The binder, a nanobody, covered a mostly helical surface of its target, a bacterial toxin, and reached across to a short stretch of strand. That surface mixed hydrophobic side chains with polar and charged ones.

Target sequence: MLSYRLSKRAEKDLGNIAVYSIQNFGLRQARLYRDGLFKTFDMICEFPMIGSDQNHIKKNVRRQVYESHSIYYRIDANAIFILRILGPGEDPLRHLT

Starting nanobody: QVQLQESGGGLVQPGGSLRLSCAASGFTSRIYASYWVRQAPEKGLEWVSVINGDGGDKYYADSVKGRFTVSRDNAKNTLYLQMNSLKPEDAAQYYCAKIVFTSRNRLEDVRGQGTQVTVSS

Computed backbone of the complex, before any changes:
């Protein structure tokens, strides 16, 4: 089973998601959302091919949805590399290229 | 592991000001976000202010917007909440919290013991 690592931009995405979630939904819902997002990272590590192919945007990138966010990742030799976690209205062409 | 200690609470008159501090100590972890929450009697936890890990974005609950300011001093590893124009409804136990990255690639919340703010009516 692979592990995952986060790009620097994905780490910033997580911080912004945490802030947005607290601001708009409160502490309890923000915690539940975060837990679900990390469970989705675990699922991608268990089943790396579960995300949809995004070669039309960038070679070797896959996309897995969790609620209102899209997790963009690639499969490296030893790990899942989480590239971005983009929300509604964030254009993957602008944010991945 | 990160340990948080709040200070700066106390008794203040309506319209007065207090500055809360939140000092972080212990094992250093990457911080994704920091926030202030409060709990008044008969109420659940209410978020007050949140700041992201690099300090660029700050947000406030509507009930405190324009009166409270969150800031941090990276050299002292300290988060602040400046509370101006305090109202009786601001009286509460105030907690500082941080969302930190653990060694298991997970985000977890760390919260302090709290500091009491009392506003005489």

Every structure and every effect on binding described here was computed, not measured. Residues are numbered sequentially along each chain, without an antibody numbering scheme.

In the starting model, the binder's CDR1 lay against target residues E11, L14, G15, I22 and L27, and CDR2 against K12, V19 and Q23. CDR3 reached the target's strand at Y4 and L6 and its helices at L14, R31, R34 and F38, while binder framework residues V37 and W47 rested on target L27. Each mutant carried one substitution in the binder and was compared with its parent, the best design up to that point.

## D109Q in CDR3

The D109Q form of the binder was predicted to grip the target far less tightly. Binder D109 had formed salt bridges with target R31 and R34, whereas the mutant could not be placed reliably on the target, so its contacts were unknown. Losing a negative charge beside two arginines may have contributed, but this mutant could not separate the effect of charge from that of a longer side chain. D109 was retained.

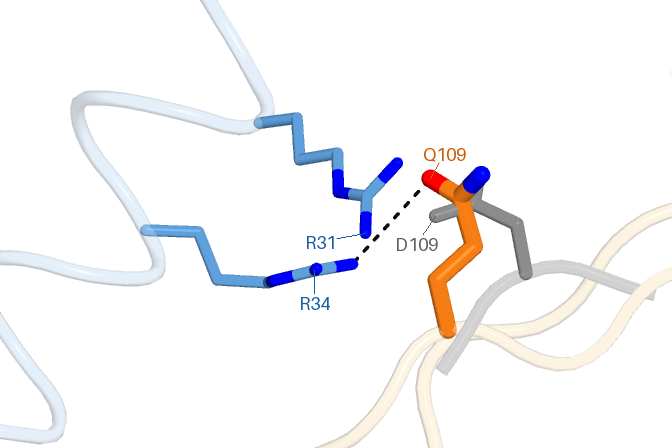
D109Q beside target R31 and R34, with the old side chain in gray, the new one in orange and target residues in blue. Here and below, any dashes link polar atoms that lie close in one sampled model; the text goes by what most predictions agree on, which may be fewer bonds.

## E108S in CDR3

Set against the parent, E108S came out about equivalent in predicted binding. The glutamate had only grazed target R34, and serine made no consistent contact, so there was probably little to lose. The parent was unchanged.

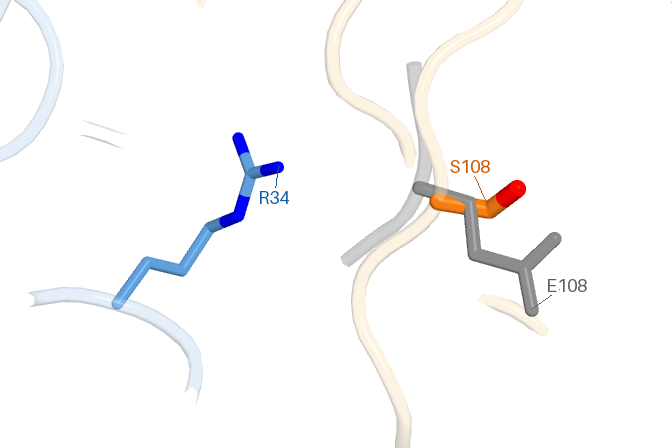
E108S shown with target R34.

## Y59R in CDR2

With Y59R, the binder was expected to bind more tightly. Tyrosine had rested against target V19 and Q23; arginine kept both contacts and added a hydrogen bond to Q23. An arginine can pack through its aliphatic stem while donating hydrogen bonds from its tip, which plausibly explained the gain. This mutant became the parent.

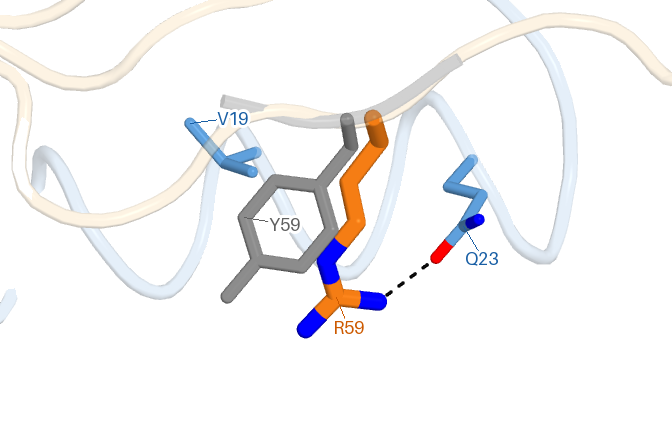
Y59R shown with target V19 and Q23.

## N105Y in CDR3

The modeled complex suggested that N105Y loosened binding relative to the parent. Both residues lay against target Y4 and hydrogen-bonded to it through their own backbone, but tyrosine lacked the additional bond that asparagine had made to the Y4 backbone. A small polar side chain may have suited this strand better than a bulky ring. N105 stayed.

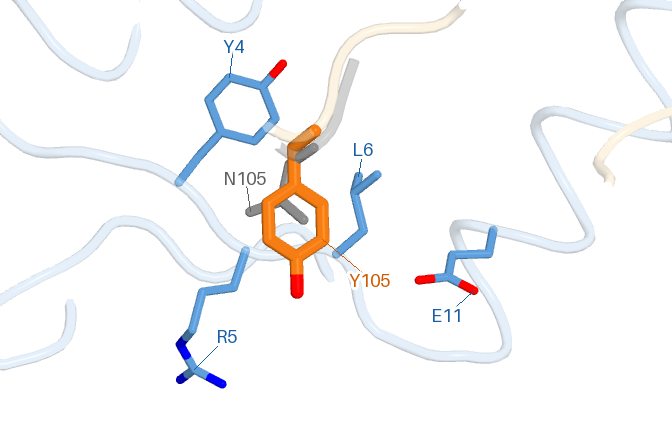
N105Y near target Y4, R5, L6 and E11.

## V50L in CDR2

The V50L form was predicted to hold the target about as tightly as the parent. Valine had touched target V19 and I22, while leucine touched only V19. Elsewhere, binder L45, R106 and L107 gained contacts with target L27, F38 and L14, respectively. Binder R30 and W47 lost their packing against target E11 and L27, and binder N52 lost its hydrogen bond to target N16. These shifts may have cancelled out, and the substitution was not kept.

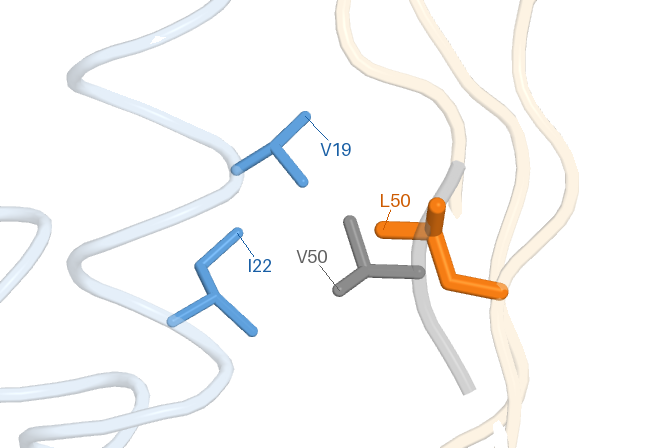
V50L beside target V19 and I22.

## D54Q in CDR2

In computed binding, D54Q was roughly level with the parent. A salt bridge to target K12 gave way to simple packing against that lysine. The charge pair apparently added little, as often happens where water competes for both partners. D54 remained.

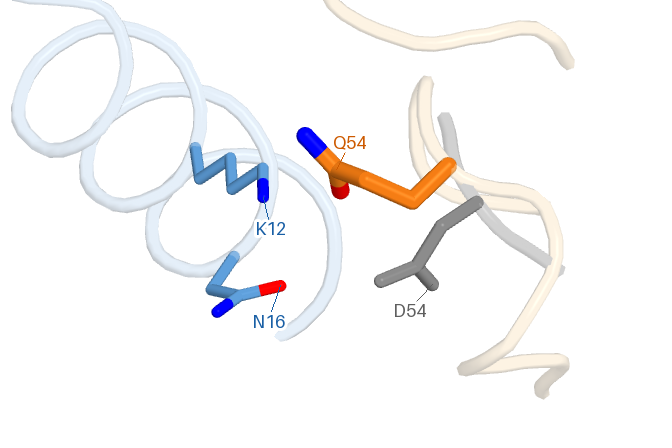
D54Q shown with target K12 and N16.

## R59W in CDR2

With R59W, the binder was expected to bind less tightly. Tryptophan still covered target V19 and Q23 but made no hydrogen bond to Q23. Binder V50 also lost contact with target I22, and binder N52 lost its hydrogen bond to target N16. The large ring seemed both to sacrifice a polar contact and to disturb nearby binder residues, and R59 was kept.

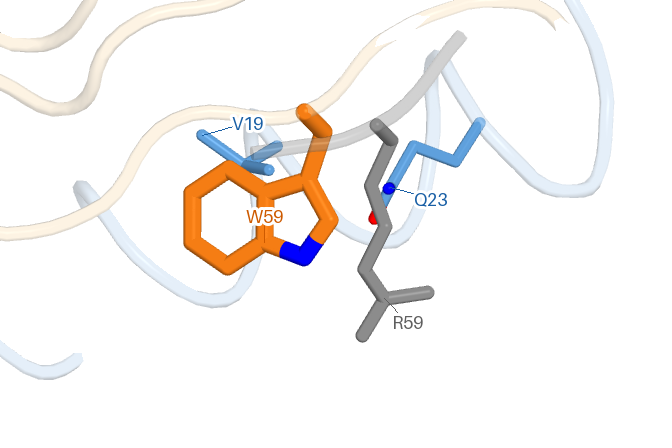
R59W beside target V19 and Q23.

## Y32L in CDR1

The modeled complex suggested that Y32L tightened binding greatly. In the parent, tyrosine had touched only target G15, whereas leucine lay against both L14 and G15. Glycine leaves a shallow opening on a helix, and a compact hydrophobic side chain may have settled there more readily than the longer ring. Tyrosine had also reached L14 in the starting model, so the quality of the fit probably mattered more than that contact alone. This mutant, carrying Y59R and Y32L, became the parent.

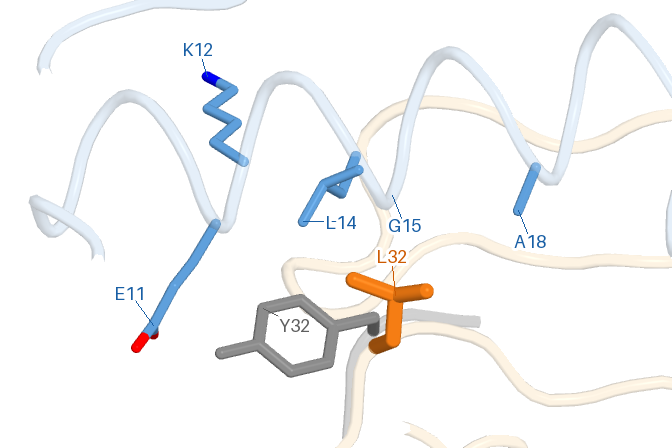
Y32L near target E11, K12, L14, G15 and A18.

## N105F in CDR3

The N105F form was predicted to grip the target less tightly. Phenylalanine preserved the backbone hydrogen bond to target Y4 and added packing against it, but neighboring binder R106 lost its salt bridge to target D42. Together with N105Y, this suggested that an aromatic ring fitted poorly in this part of the loop even when it touched the target. The substitution was dropped.

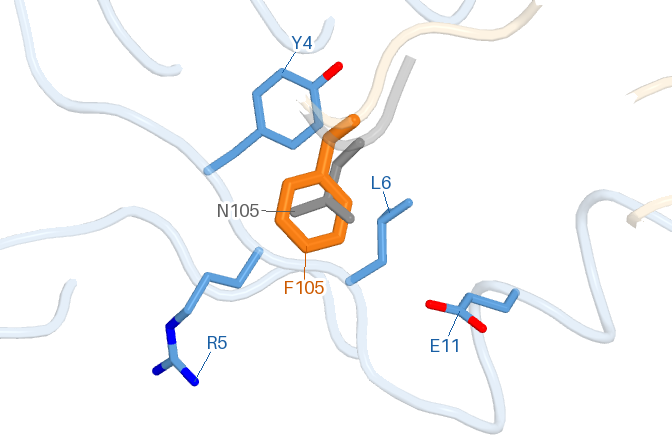
N105F near target Y4, R5, L6 and E11.

## R30D in CDR1

Compared with the parent, R30D came out worse in predicted binding. Reversing the charge exchanged a salt bridge to target E11 for one to target K8, and binder Y35 gained contact with target I22. The two salt bridges were apparently not interchangeable, although the contacts alone did not show why. R30 stayed.

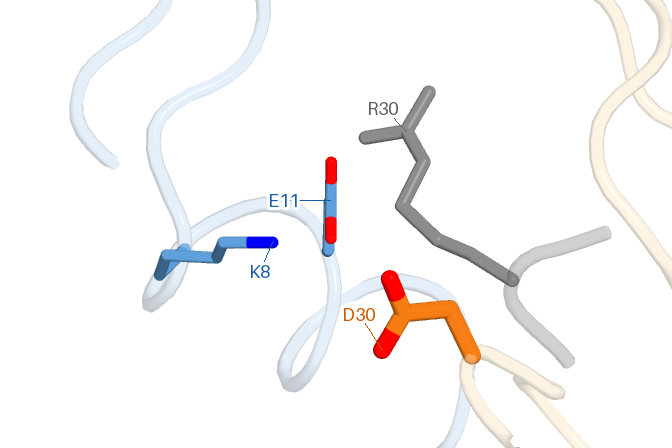
R30D shown with target K8 and E11.

## D57L in CDR2

With D57L, the binder was expected to bind more tightly. Aspartate had touched only target V19, while leucine spread across N16, V19 and Y20. The likely benefit was that a hydrophobic side chain now covered the valine and tyrosine, replacing a carboxylate that is costly to remove from water. D57L joined Y59R and Y32L in the new parent.

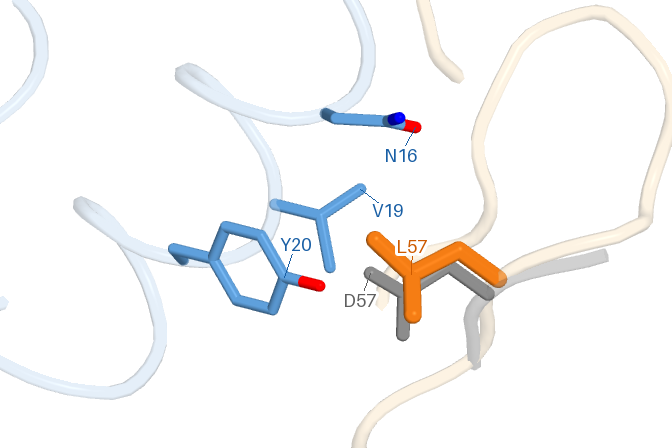
D57L beside target N16, V19 and Y20.

## R106K in CDR3

The modeled complex suggested that R106K left binding essentially unchanged. Lysine preserved the salt bridge to target D42, and binder N105 gained a hydrogen bond to the backbone of target Y4. Either positive side chain seemed adequate, and the parent kept R106.

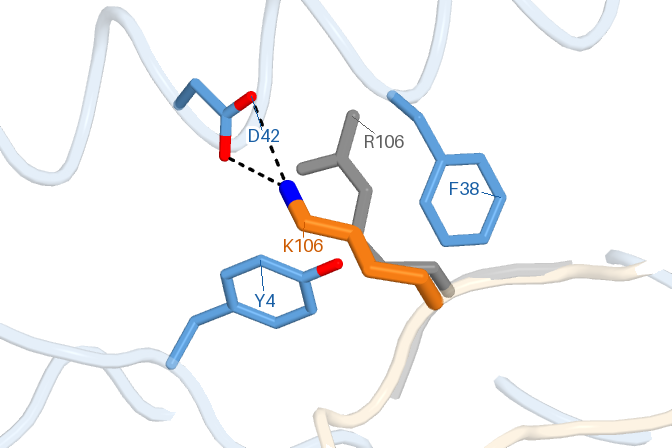
R106K near target Y4, F38 and D42.

## R59N in CDR2

The R59N form was predicted to hold the target less tightly. Asparagine still touched and hydrogen-bonded to target Q23 but no longer reached V19. Tyrosine and tryptophan had offered the V19 contact without the hydrogen bond, so arginine's advantage probably lay in supplying both. R59 was retained.

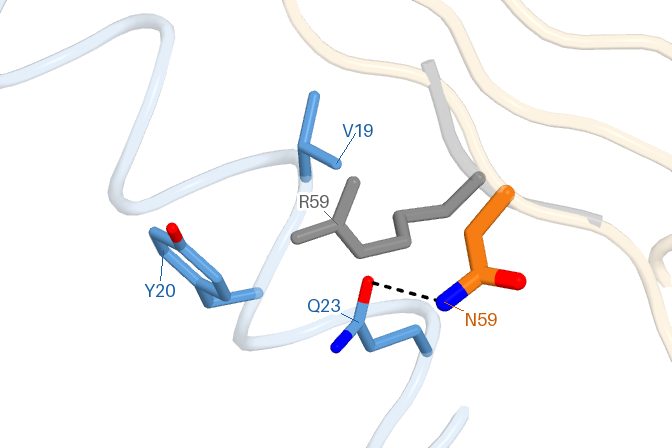
R59N shown with target V19, Y20 and Q23.

## D54E in CDR2

Against the parent, D54E was about equivalent in computed binding. Glutamate maintained the salt bridge to target K12 and also packed against it. Read alongside D54Q, this suggested a position tolerant of modest changes in length or charge. The substitution was not carried forward.

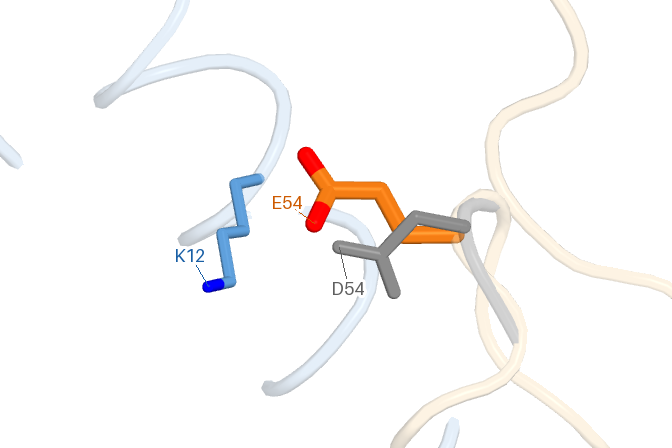
D54E beside target K12.

## A33Y in CDR1

With A33Y, the binder was expected to bind about as tightly as before. Alanine had only brushed target G15 and A18, whereas tyrosine lay against A18, I22 and R34 and hydrogen-bonded to R34. Binder F101 gained contact with target F38, and binder N105 a hydrogen bond to the target Y4 backbone, while binder R30 lost its packing against target E11. The contacts did not explain why these additions brought no net gain. A33 stayed.

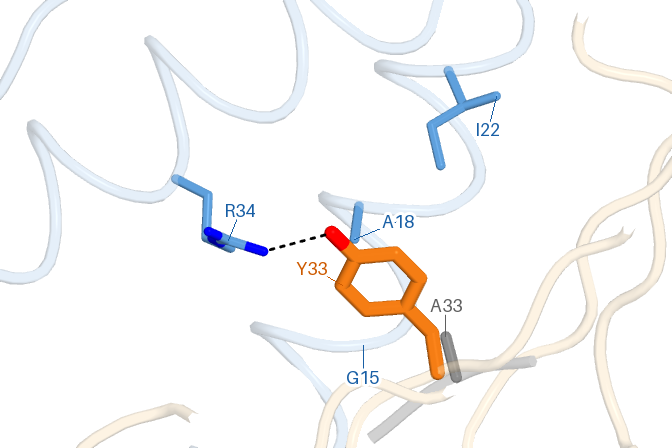
A33Y near target G15, A18, I22 and R34.

## D109N in CDR3

The modeled complex suggested that D109N made little difference to binding. The salt bridges to target R31 and R34 dwindled to glancing contacts. Binder N105 gained a hydrogen bond to the target Y4 backbone, and binder R30 lost its packing against target E11. Because neutral asparagine was tolerated, charge loss alone could not account for D109Q. Glutamine's extra length may have mattered, or the later parent may have better withstood the loss. D109 was kept.

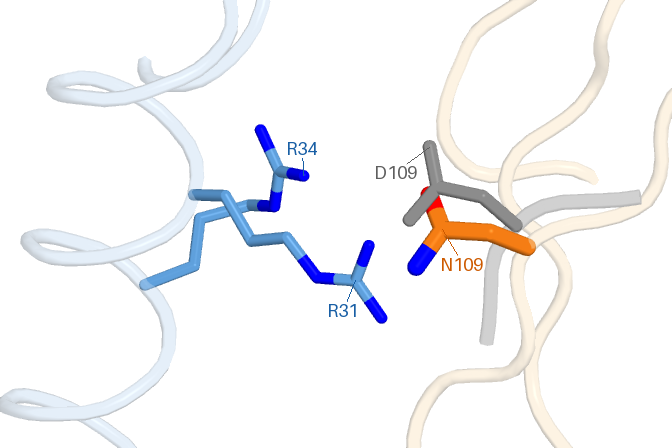
D109N beside target R31 and R34.

## The resulting design and the target's preferences

The best design combined Y32L, D57L and Y59R. It was predicted to bind far better than the starting nanobody, and its interface was modeled with confidence.

Final sequence: QVQLQESGGGLVQPGGSLRLSCAASGFTSRILASYWVRQAPEKGLEWVSVINGDGGLKRYADSVKGRFTVSRDNAKNTLYLQMNSLKPEDAAQYYCAKIVFTSRNRLEDVRGQGTQVTVSS

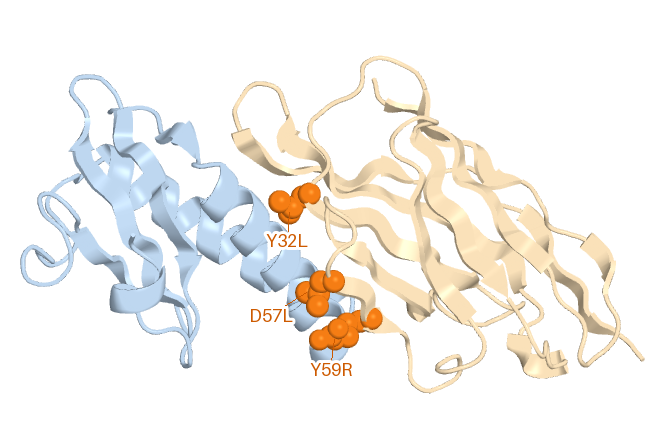
The whole final complex, with the target in pale blue, the binder in pale orange and the side chains changed by Y32L, D57L and Y59R as orange spheres.

The predictions favored aliphatic side chains against the target's helical surface: above all leucine at binder position 32, over target L14 and G15, and also leucine at 57, over target N16, V19 and Y20. At binder position 59 they favored arginine, long enough to touch target V19 while hydrogen-bonding to Q23. Binder Y35, V37 and W47 covered target L27, and binder F101 and L107 supplied further packing, although none of these was varied.

Around those contacts, the predictions favored a binder with arginine at 30 facing target E11, asparagine at 105 beside target Y4, and a short aspartate or asparagine at 109 near target R31 and R34. Arginine and lysine served about equally at 106, opposite target D42, and binder positions 33, 50, 54 and 108 accepted the substitutions tried without clear gain. The choices to avoid, on these predictions, were aromatic rings at 59 or 105, asparagine at 59, tyrosine at 32, aspartate at 30 or 57, and glutamine at 109.